# Side-chain replacements in an antibody Fv against a bacterial DUF4160 protein

The surface this antibody Fv covered on its target, a bacterial DUF4160 domain-containing protein, had two main parts: an arginine-rich loop leading into a short stretch of strand, and a helical face with both charged and hydrophobic side chains. All the structures and binding effects described here came from calculation, and none from experiment.

Target sequence: MSELGRGGTTADELFLMTNLFPATTGLPMVVWVGPSYGAPHDVRVKVMQAHGTRMDPGNLAVVGLRPRPHVVAGRLSAADLRAVTQWIALNEKAILDHWNGLTDGAQLAQRLQPISPPIPP

Starting Fv: VH: EVKLVESGGGLVQPGGSRKLSCAASGFTFSSYAMAWVRQAPGKGPEWVAFIEYDGSQKYYADTVTGRFTISRENAKNTLYLEMSSLRSEDTAMYYCARSTVDEDGDEFMDYWGQGTSVTVSS VL: DVVMTQTPLSLPVSLGDQASISCRSSQSLLNGYGNNLLHWYLQKPGQSPKLLIYKASNRFSGVPDRFSGSGSGTDFTLKISRVEAEDLGVYFCSQSKLMFDTFGGGTKLEIK

Predicted complex (target, then binder):
Amino acid sequence: MSELGRGGTTADELFLMTNLFPATTGLPMVVWVGPSYGAPHDVRVKVMQAHGTRMDPGNLAVVGLRPRPHVVAGRLSAADLRAVTQWIALNEKAILDHWNGLTDGAQLAQRLQPISPPIPP
Amino acid sequence: EVKLVESGGGLVQPGGSRKLSCAASGFTFSSYAMAWVRQAPGKGPEWVAFIEYDGSQKYYADTVTGRFTISRENAKNTLYLEMSSLRSEDTAMYYCARSTVDEDGDEFMDYWGQGTSVTVSS
Amino acid sequence: DVVMTQTPLSLPVSLGDQASISCRSSQSLLNGYGNNLLHWYLQKPGQSPKLLIYKASNRFSGVPDRFSGSGSGTDFTLKISRVEAEDLGVYFCSQSKLMFDTFGGGTKLEIK
């Protein structure tokens, strides 16, 4: 009963996505990128609302890419949204190719560029 | 015909406050994101603030964060910029601009108003 | 922030000349959808900027066909095939790919 009203990402959904740690992205939190899997919405990424390497499906924000990066669900501080936005703009082609099924998770990870300078977790 | 008319500028002392307005007509105001852009004399334009079509998200340049507030009244087709703690470097012509999203999903500013001048002088 | 560098700063011409203005960005403006988010504005004396070219090469509504834009990635060019008196003013490039649009410092097109 309590799980039904929560609204959000399950651990099973995150398992189907590529998880990206601060060392890879230069961002202060964990990020997930995945293929569309037939989703009725446009491309989105998921990010932890908390800094560090913790992966908690109950504590995510969802960020849509179009027309510009914006929070769809959850909350990010202004600083965190700015950082995530910079990372998305830098990596938009790689994220889109993966969303469209053109790359697997390893290929995605190889194409991604970290923001510079990195923001400590 | 898209029309944007700014008002509320003038001379103000350092540390002072001012509220700018932008009256919009000729389009469905509530469907468009809006921006304030300023231009100091002899300089290129500088993006200042941006607000989503419904006011749900607001963004500010680092140079104005904490001092300026963007807002909108969709029922009145009006965009606002509240400015406080004004400094001499805030002296500029202030324009409101409409942000549009084209059929490809790409966003850019297509129409600008005539501007209202703000001069911060001791 | 994306730095937009325009050259030249001043471009003296005679009416009827071809004019060419360059804009270079510090980062690629090509987005993941294959579009260059680079735009050109003209600011005539005493007026606000008016959009001329959007997404590198598309003429905005009402812009004469003597204006054309080209380029991709970091290097972009605005050309005017035959300069007319109403074309005089300051030209700005801008980018909208990365958060917080940025503008070039301007190129003044003026009569010799």

Numbering runs sequentially along each chain, without an antibody numbering scheme. At the start, CDR-H3 lay against target R66, P67 and R68, and VL D101 formed a salt bridge with R68. On the helical face, VH Y59 touched target L81, VH D62 paired with R82, and the light-chain loops reached R82, A89, E92 and L96.

Each candidate carried one replacement and was compared with the template, meaning the best design up to that point.

## VH E52→R

VH E52, in CDR-H2, had no consistent contact with the target. With arginine there, the Fv was predicted to bind more tightly, and this candidate became the template.

VH R52 hydrogen-bonded to target H70 and lay against it. Three more contacts appeared: VH Q57 with target L81, VL M99 with target R68, and a hydrogen bond from VH Y59 to the backbone of target P69. Arginine's length and hydrogen-bond donors probably let it reach the histidine and help settle neighboring residues against the target.

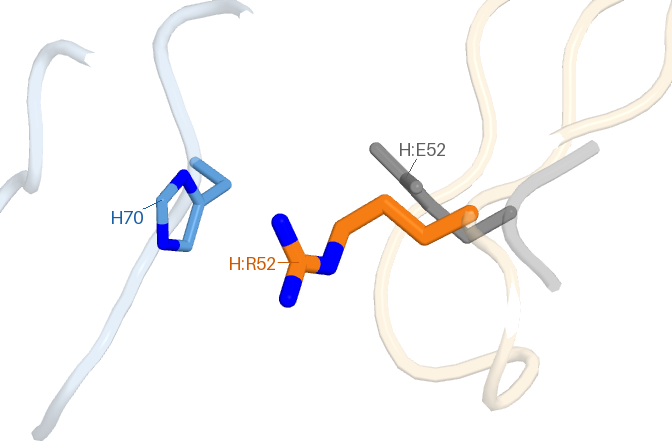
VH E52→R beside target H70, with the old side chain in gray, the new one in orange and target residues in blue. Each close-up shows one of several predicted models, with close polar atoms joined by dashes; a bond that most other predictions lack is treated as absent in the text.

## VH G105→A

The backbone of VH G105, in CDR-H3, made a hydrogen bond to target R66. Adding a methyl group was predicted to destabilize the complex severely, so the glycine stayed.

The candidate could not be placed reliably on the target, leaving no new contacts to interpret. Glycine can adopt backbone angles that are costly for other residues, and this loop may have needed such a turn to present its backbone to R66.

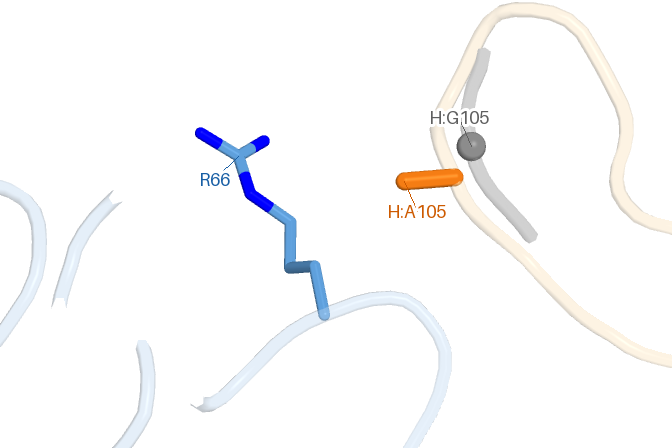
VH G105→A, shown with target R66.

## VH S99→G

VH S99, at the base of CDR-H3, only grazed target R68. Predicted affinity increased when it became glycine, and the replacement joined VH R52 in the template.

VH G99 had no steady target contact of its own, but VH Q57 gained a hydrogen bond to the backbone of target V71. The benefit therefore seemed indirect. Extra room or flexibility may have let the heavy-chain loops sit better, though the contacts did not establish a mechanism.

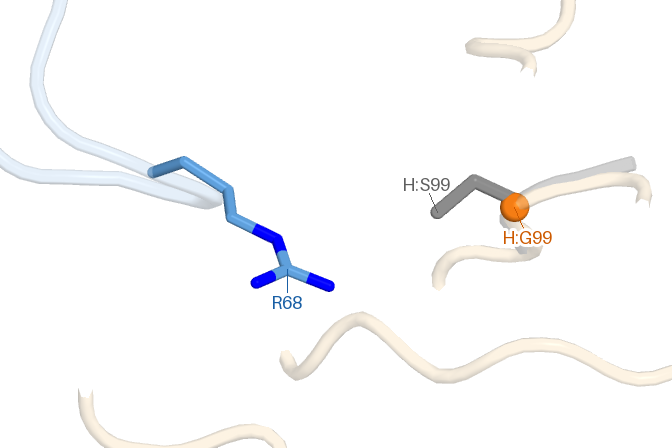
VH S99→G, shown with target R68.

## VH D104→E

VH D104, in CDR-H3, also hydrogen-bonded to target R66 through its backbone. Lengthening it to glutamate left predicted binding essentially unchanged, and the template kept aspartate.

VH E104 made the same backbone bond. With the charge preserved and the main chain making the contact, one more methylene apparently mattered little.

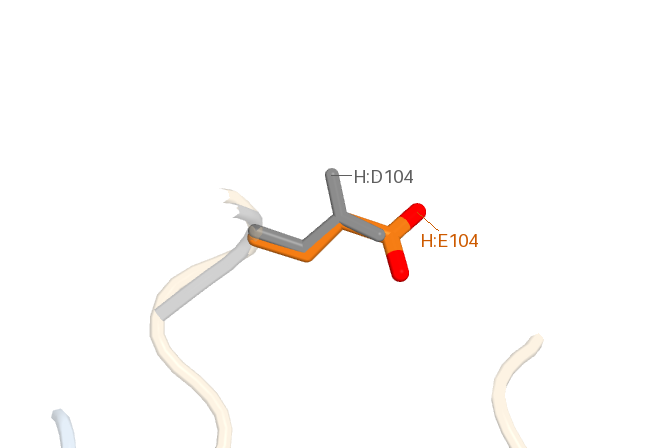
VH D104→E, with no target residue close enough to be drawn.

## VH R52→Q

In the template, VH R52 rested against target H70 and hydrogen-bonded to it. The glutamine candidate was expected to be a weaker binder and was set aside.

VH Q52 made no lasting target contact. VH Y59 lost its bond to the backbone of target P69, and VH F50 lost its packing against target R68, although VL K97 picked up a contact with target A89. Glutamine and the original glutamate are similar in length, and neither engaged H70. This suggested that arginine's reach or its charged guanidinium group mattered, beyond simply removing an acid.

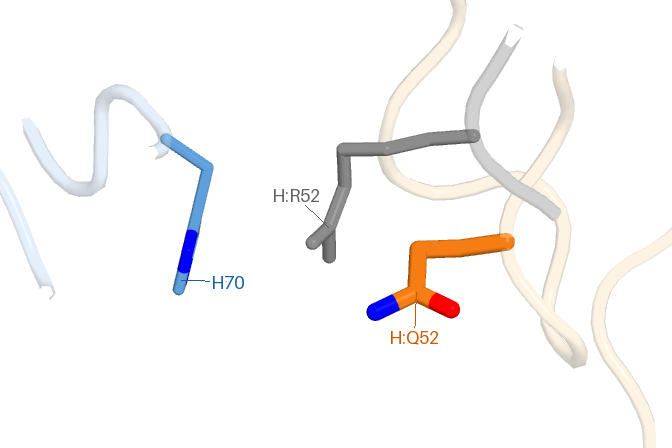
VH R52→Q, shown with target H70.

## VL G32→Y

VL G32, in CDR-L1, formed a backbone hydrogen bond to target E92 on the helical face. Predicted binding was far weaker with tyrosine, which was not adopted.

No trustworthy model of the complex emerged. A glycine lying close enough to bond through its backbone may leave little space for a side chain, so the ring could have crowded the helix or distorted the loop.

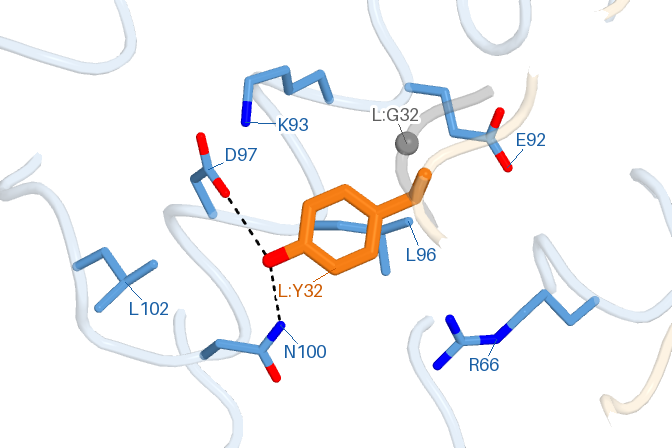
VL G32→Y among target residues including R66, E92, K93 and L96.

## VL G32→R

The next candidate put arginine at the same glycine, whose backbone bonded to target E92. Predicted affinity decreased sharply, and the template was unchanged.

The binding arrangement was again too uncertain to read. Arginine could in principle pair with E92, but a complementary charge helps only if the residue fits. Bulk or the loss of glycine's backbone freedom would account for both this result and the tyrosine one.

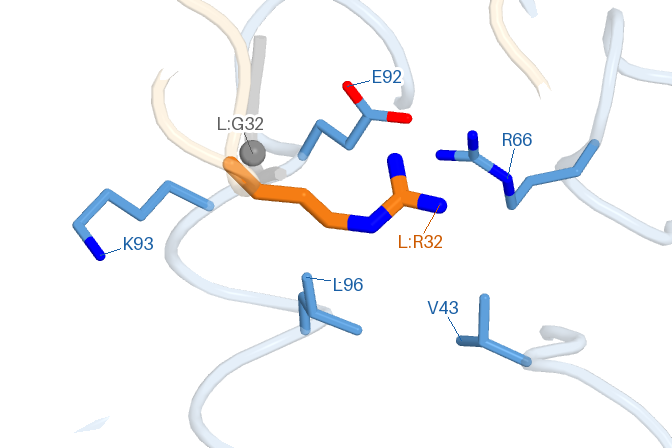
VL G32→R laid onto the template's pose, with target V43, R66, E92, K93 and L96.

## VH Q57→T

VH Q57, in CDR-H2, touched target L81 and hydrogen-bonded to the backbone of target V71. Threonine was predicted to stabilize the complex and was carried into the template.

VH T57 kept the bond to V71 and packed against target H70 instead of L81. Nearby, VH Y59 gained a hydrogen bond to target T85. A short, branched side chain has less freedom to lose on binding than glutamine, so threonine may have made the same polar contact at lower cost while fitting the strand more closely.

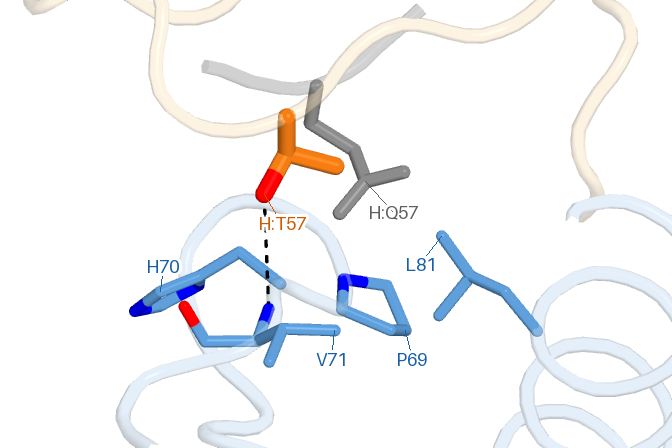
VH Q57→T, shown with target P69, H70, V71 and L81.

## VL G32→F

Here phenylalanine replaced VL G32, the backbone partner of target E92. The Fv was predicted to bind much more weakly, so glycine remained.

This candidate did yield readable contacts. VL F32 packed against target E92, K93 and L96, but the backbone bond to E92 was gone. VH D104 and VH G105 also lost their backbone bonds to target R66, and VH D106 lost its salt bridge to it. Accommodating the ring seemed to disrupt the heavy chain's hold on R66. All three replacements here were consistent with a position that had no room for bulk, though small side chains went untested.

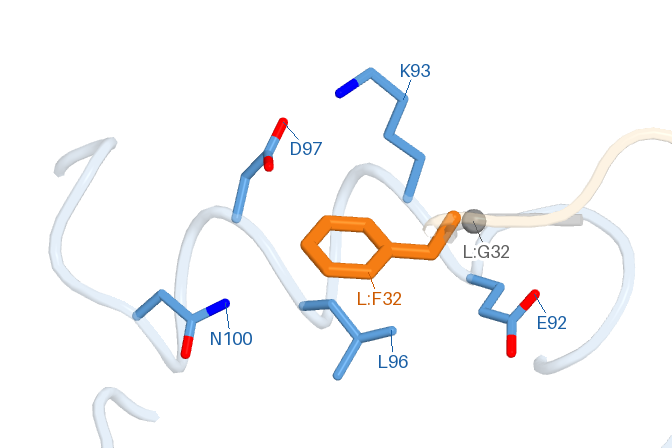
VL G32→F, shown with target E92, K93, L96, D97 and N100.

## VL F100→Q

VL F100, in CDR-L3, lay against target R82. With glutamine in its place, the candidate was expected to be a far weaker binder, and it was dropped.

VL Q100 merely brushed target R82 and Q86. An aromatic ring offers arginine a broad surface for packing and possibly a cation–π interaction, which a flexible amide probably could not match.

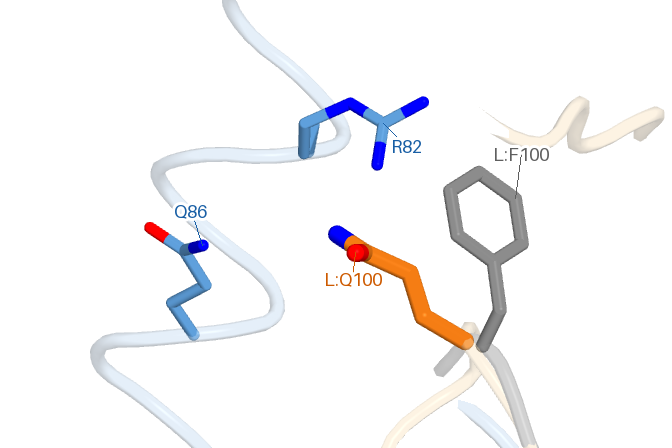
VL F100→Q, shown with target R82 and Q86.

## VH F50→G

VH F50, in CDR-H2, had only marginal contact with target R68 in the template. Removing its side chain decreased predicted affinity, and phenylalanine was retained.

VH G50 had no regular contact with the target, and VH Y59 lost its hydrogen bond to target T85. The ring may have served mainly as a support for its neighbors, a role that its direct contacts would understate.

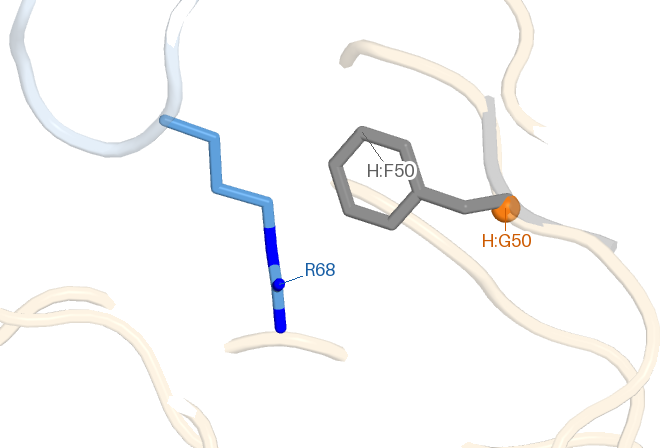
VH F50→G, shown with target R68.

## VL L98→F

VL L98, in CDR-L3, packed against target A89. Predicted binding was stronger with phenylalanine, and this candidate took over as the template.

VL F98 touched the same alanine, so the contacts alone did not explain the gain. Alanine's small side chain leaves space on a helix surface, and the larger ring plausibly covered that spot more fully.

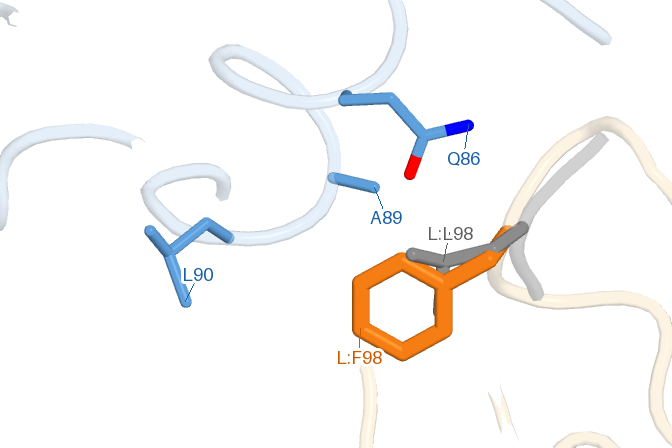
VL L98→F, shown with target Q86, A89 and L90.

## VL S96→Y

VL S96, in CDR-L3, made only glancing contact with target R68. Tyrosine was predicted to destabilize the complex and was not kept.

Yet VL Y96 both packed against R68 and hydrogen-bonded to it, which left the result unexplained by the contacts. R68 already had salt bridges to VH E107 and VL D101, and squeezing a ring in beside them may have cost more than the added interactions returned.

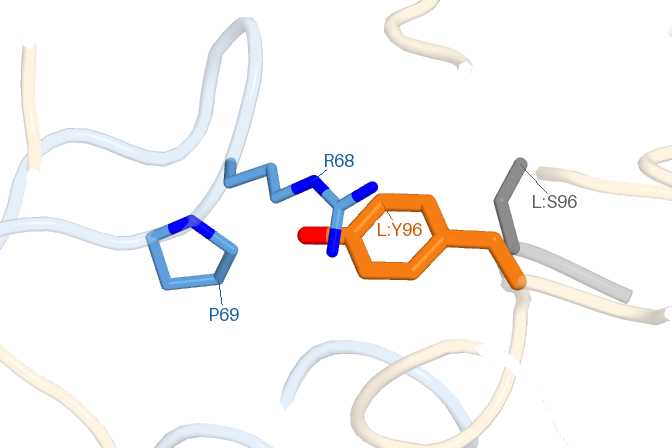
VL S96→Y, shown with target R68 and P69.

## VL F98→G

VL F98 covered target A89 in the template. The glycine candidate was predicted to bind far more weakly, so the ring stayed.

VL G98 no longer reached A89 and only skimmed target R68. VH T57 lost its bond to the backbone of target V71, and VH Y59 its packing on target T85. VL M99 shifted from target R68 to R82, while VL Y33 gained a hydrogen bond to target R66. Such scattered changes suggested that the Fv had resettled without its hydrophobic support. The predicted order, phenylalanine over leucine and glycine far below phenylalanine, fitted a need for nonpolar bulk.

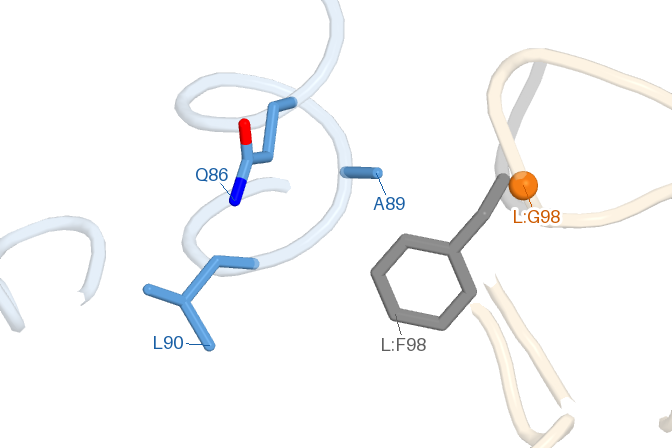
VL F98→G, shown with target Q86, A89 and L90.

## VH E107→Q

VH E107, in CDR-H3, packed against target P67 and R68 and formed a salt bridge with R68. Changing the acid to its amide caused a large decrease in predicted affinity, and the template kept glutamate.

The candidate had no dependable bound position. Since glutamine is nearly the same size and shape as glutamate, the lost charge opposite R68 was the likeliest cause.

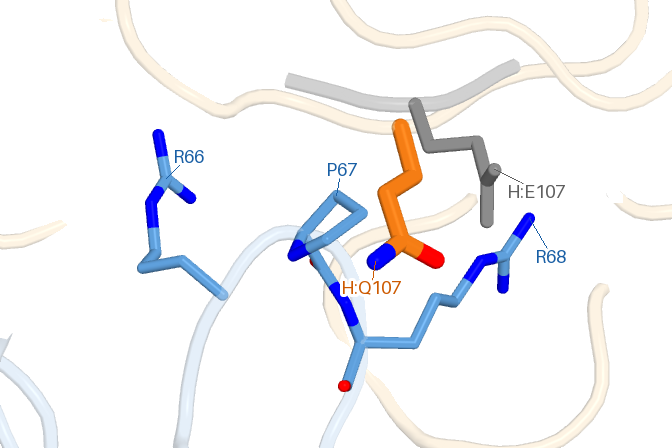
VH E107→Q laid onto the template's pose, with target R66, P67 and R68.

## The resulting design

The best design overall combined VH E52→R + VH Q57→T + VH S99→G + VL L98→F. It was predicted to bind much more tightly than the starting Fv, and its interface was modelled with confidence.

Final Fv: VH: EVKLVESGGGLVQPGGSRKLSCAASGFTFSSYAMAWVRQAPGKGPEWVAFIRYDGSTKYYADTVTGRFTISRENAKNTLYLEMSSLRSEDTAMYYCARGTVDEDGDEFMDYWGQGTSVTVSS VL: DVVMTQTPLSLPVSLGDQASISCRSSQSLLNGYGNNLLHWYLQKPGQSPKLLIYKASNRFSGVPDRFSGSGSGTDFTLKISRVEAEDLGVYFCSQSKFMFDTFGGGTKLEIK

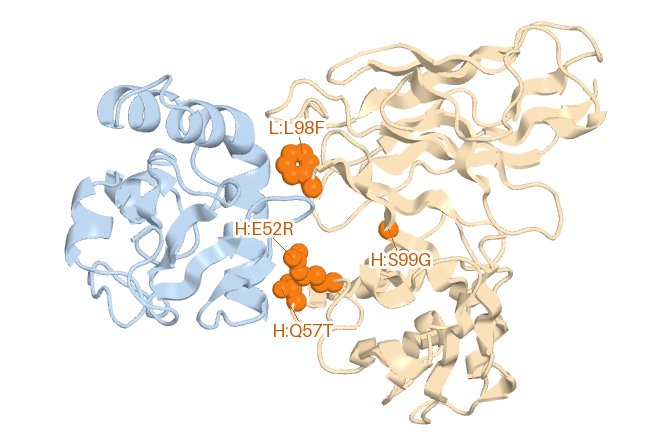
The whole final complex, with the target in pale blue, the binder in pale orange and side chains that differ from the start as orange spheres.

## What this target wants from a binder

At the target's arginine loop, the predictions favored acidic side chains and close backbone contact. Target R68 paired with VH E107 and VL D101, while target R66 was held by VH D106 and the backbones of VH D104 and VH G105. Either acid served at VH 104, and glycine was preferred at both VH 105 and VH 99.

At the target's H70–V71 strand, they favored a long hydrogen-bond donor, VH R52, and a compact polar residue, VH T57. VH Y59 linked target P69 to L81 and T85, apparently supported by VH F50. On the helical face, they favored aromatic rings, with VL F98 over target A89 and VL F100 against target R82, which also paired with VH D62. Beside target E92, they favored glycine at VL 32.

The predictions argued against neutralizing VH E107, giving up the rings at VH 50, VL 98 or VL 100, adding even a methyl at VH 105, and placing bulky side chains at VL 32 or VL 96, even when those made new contacts.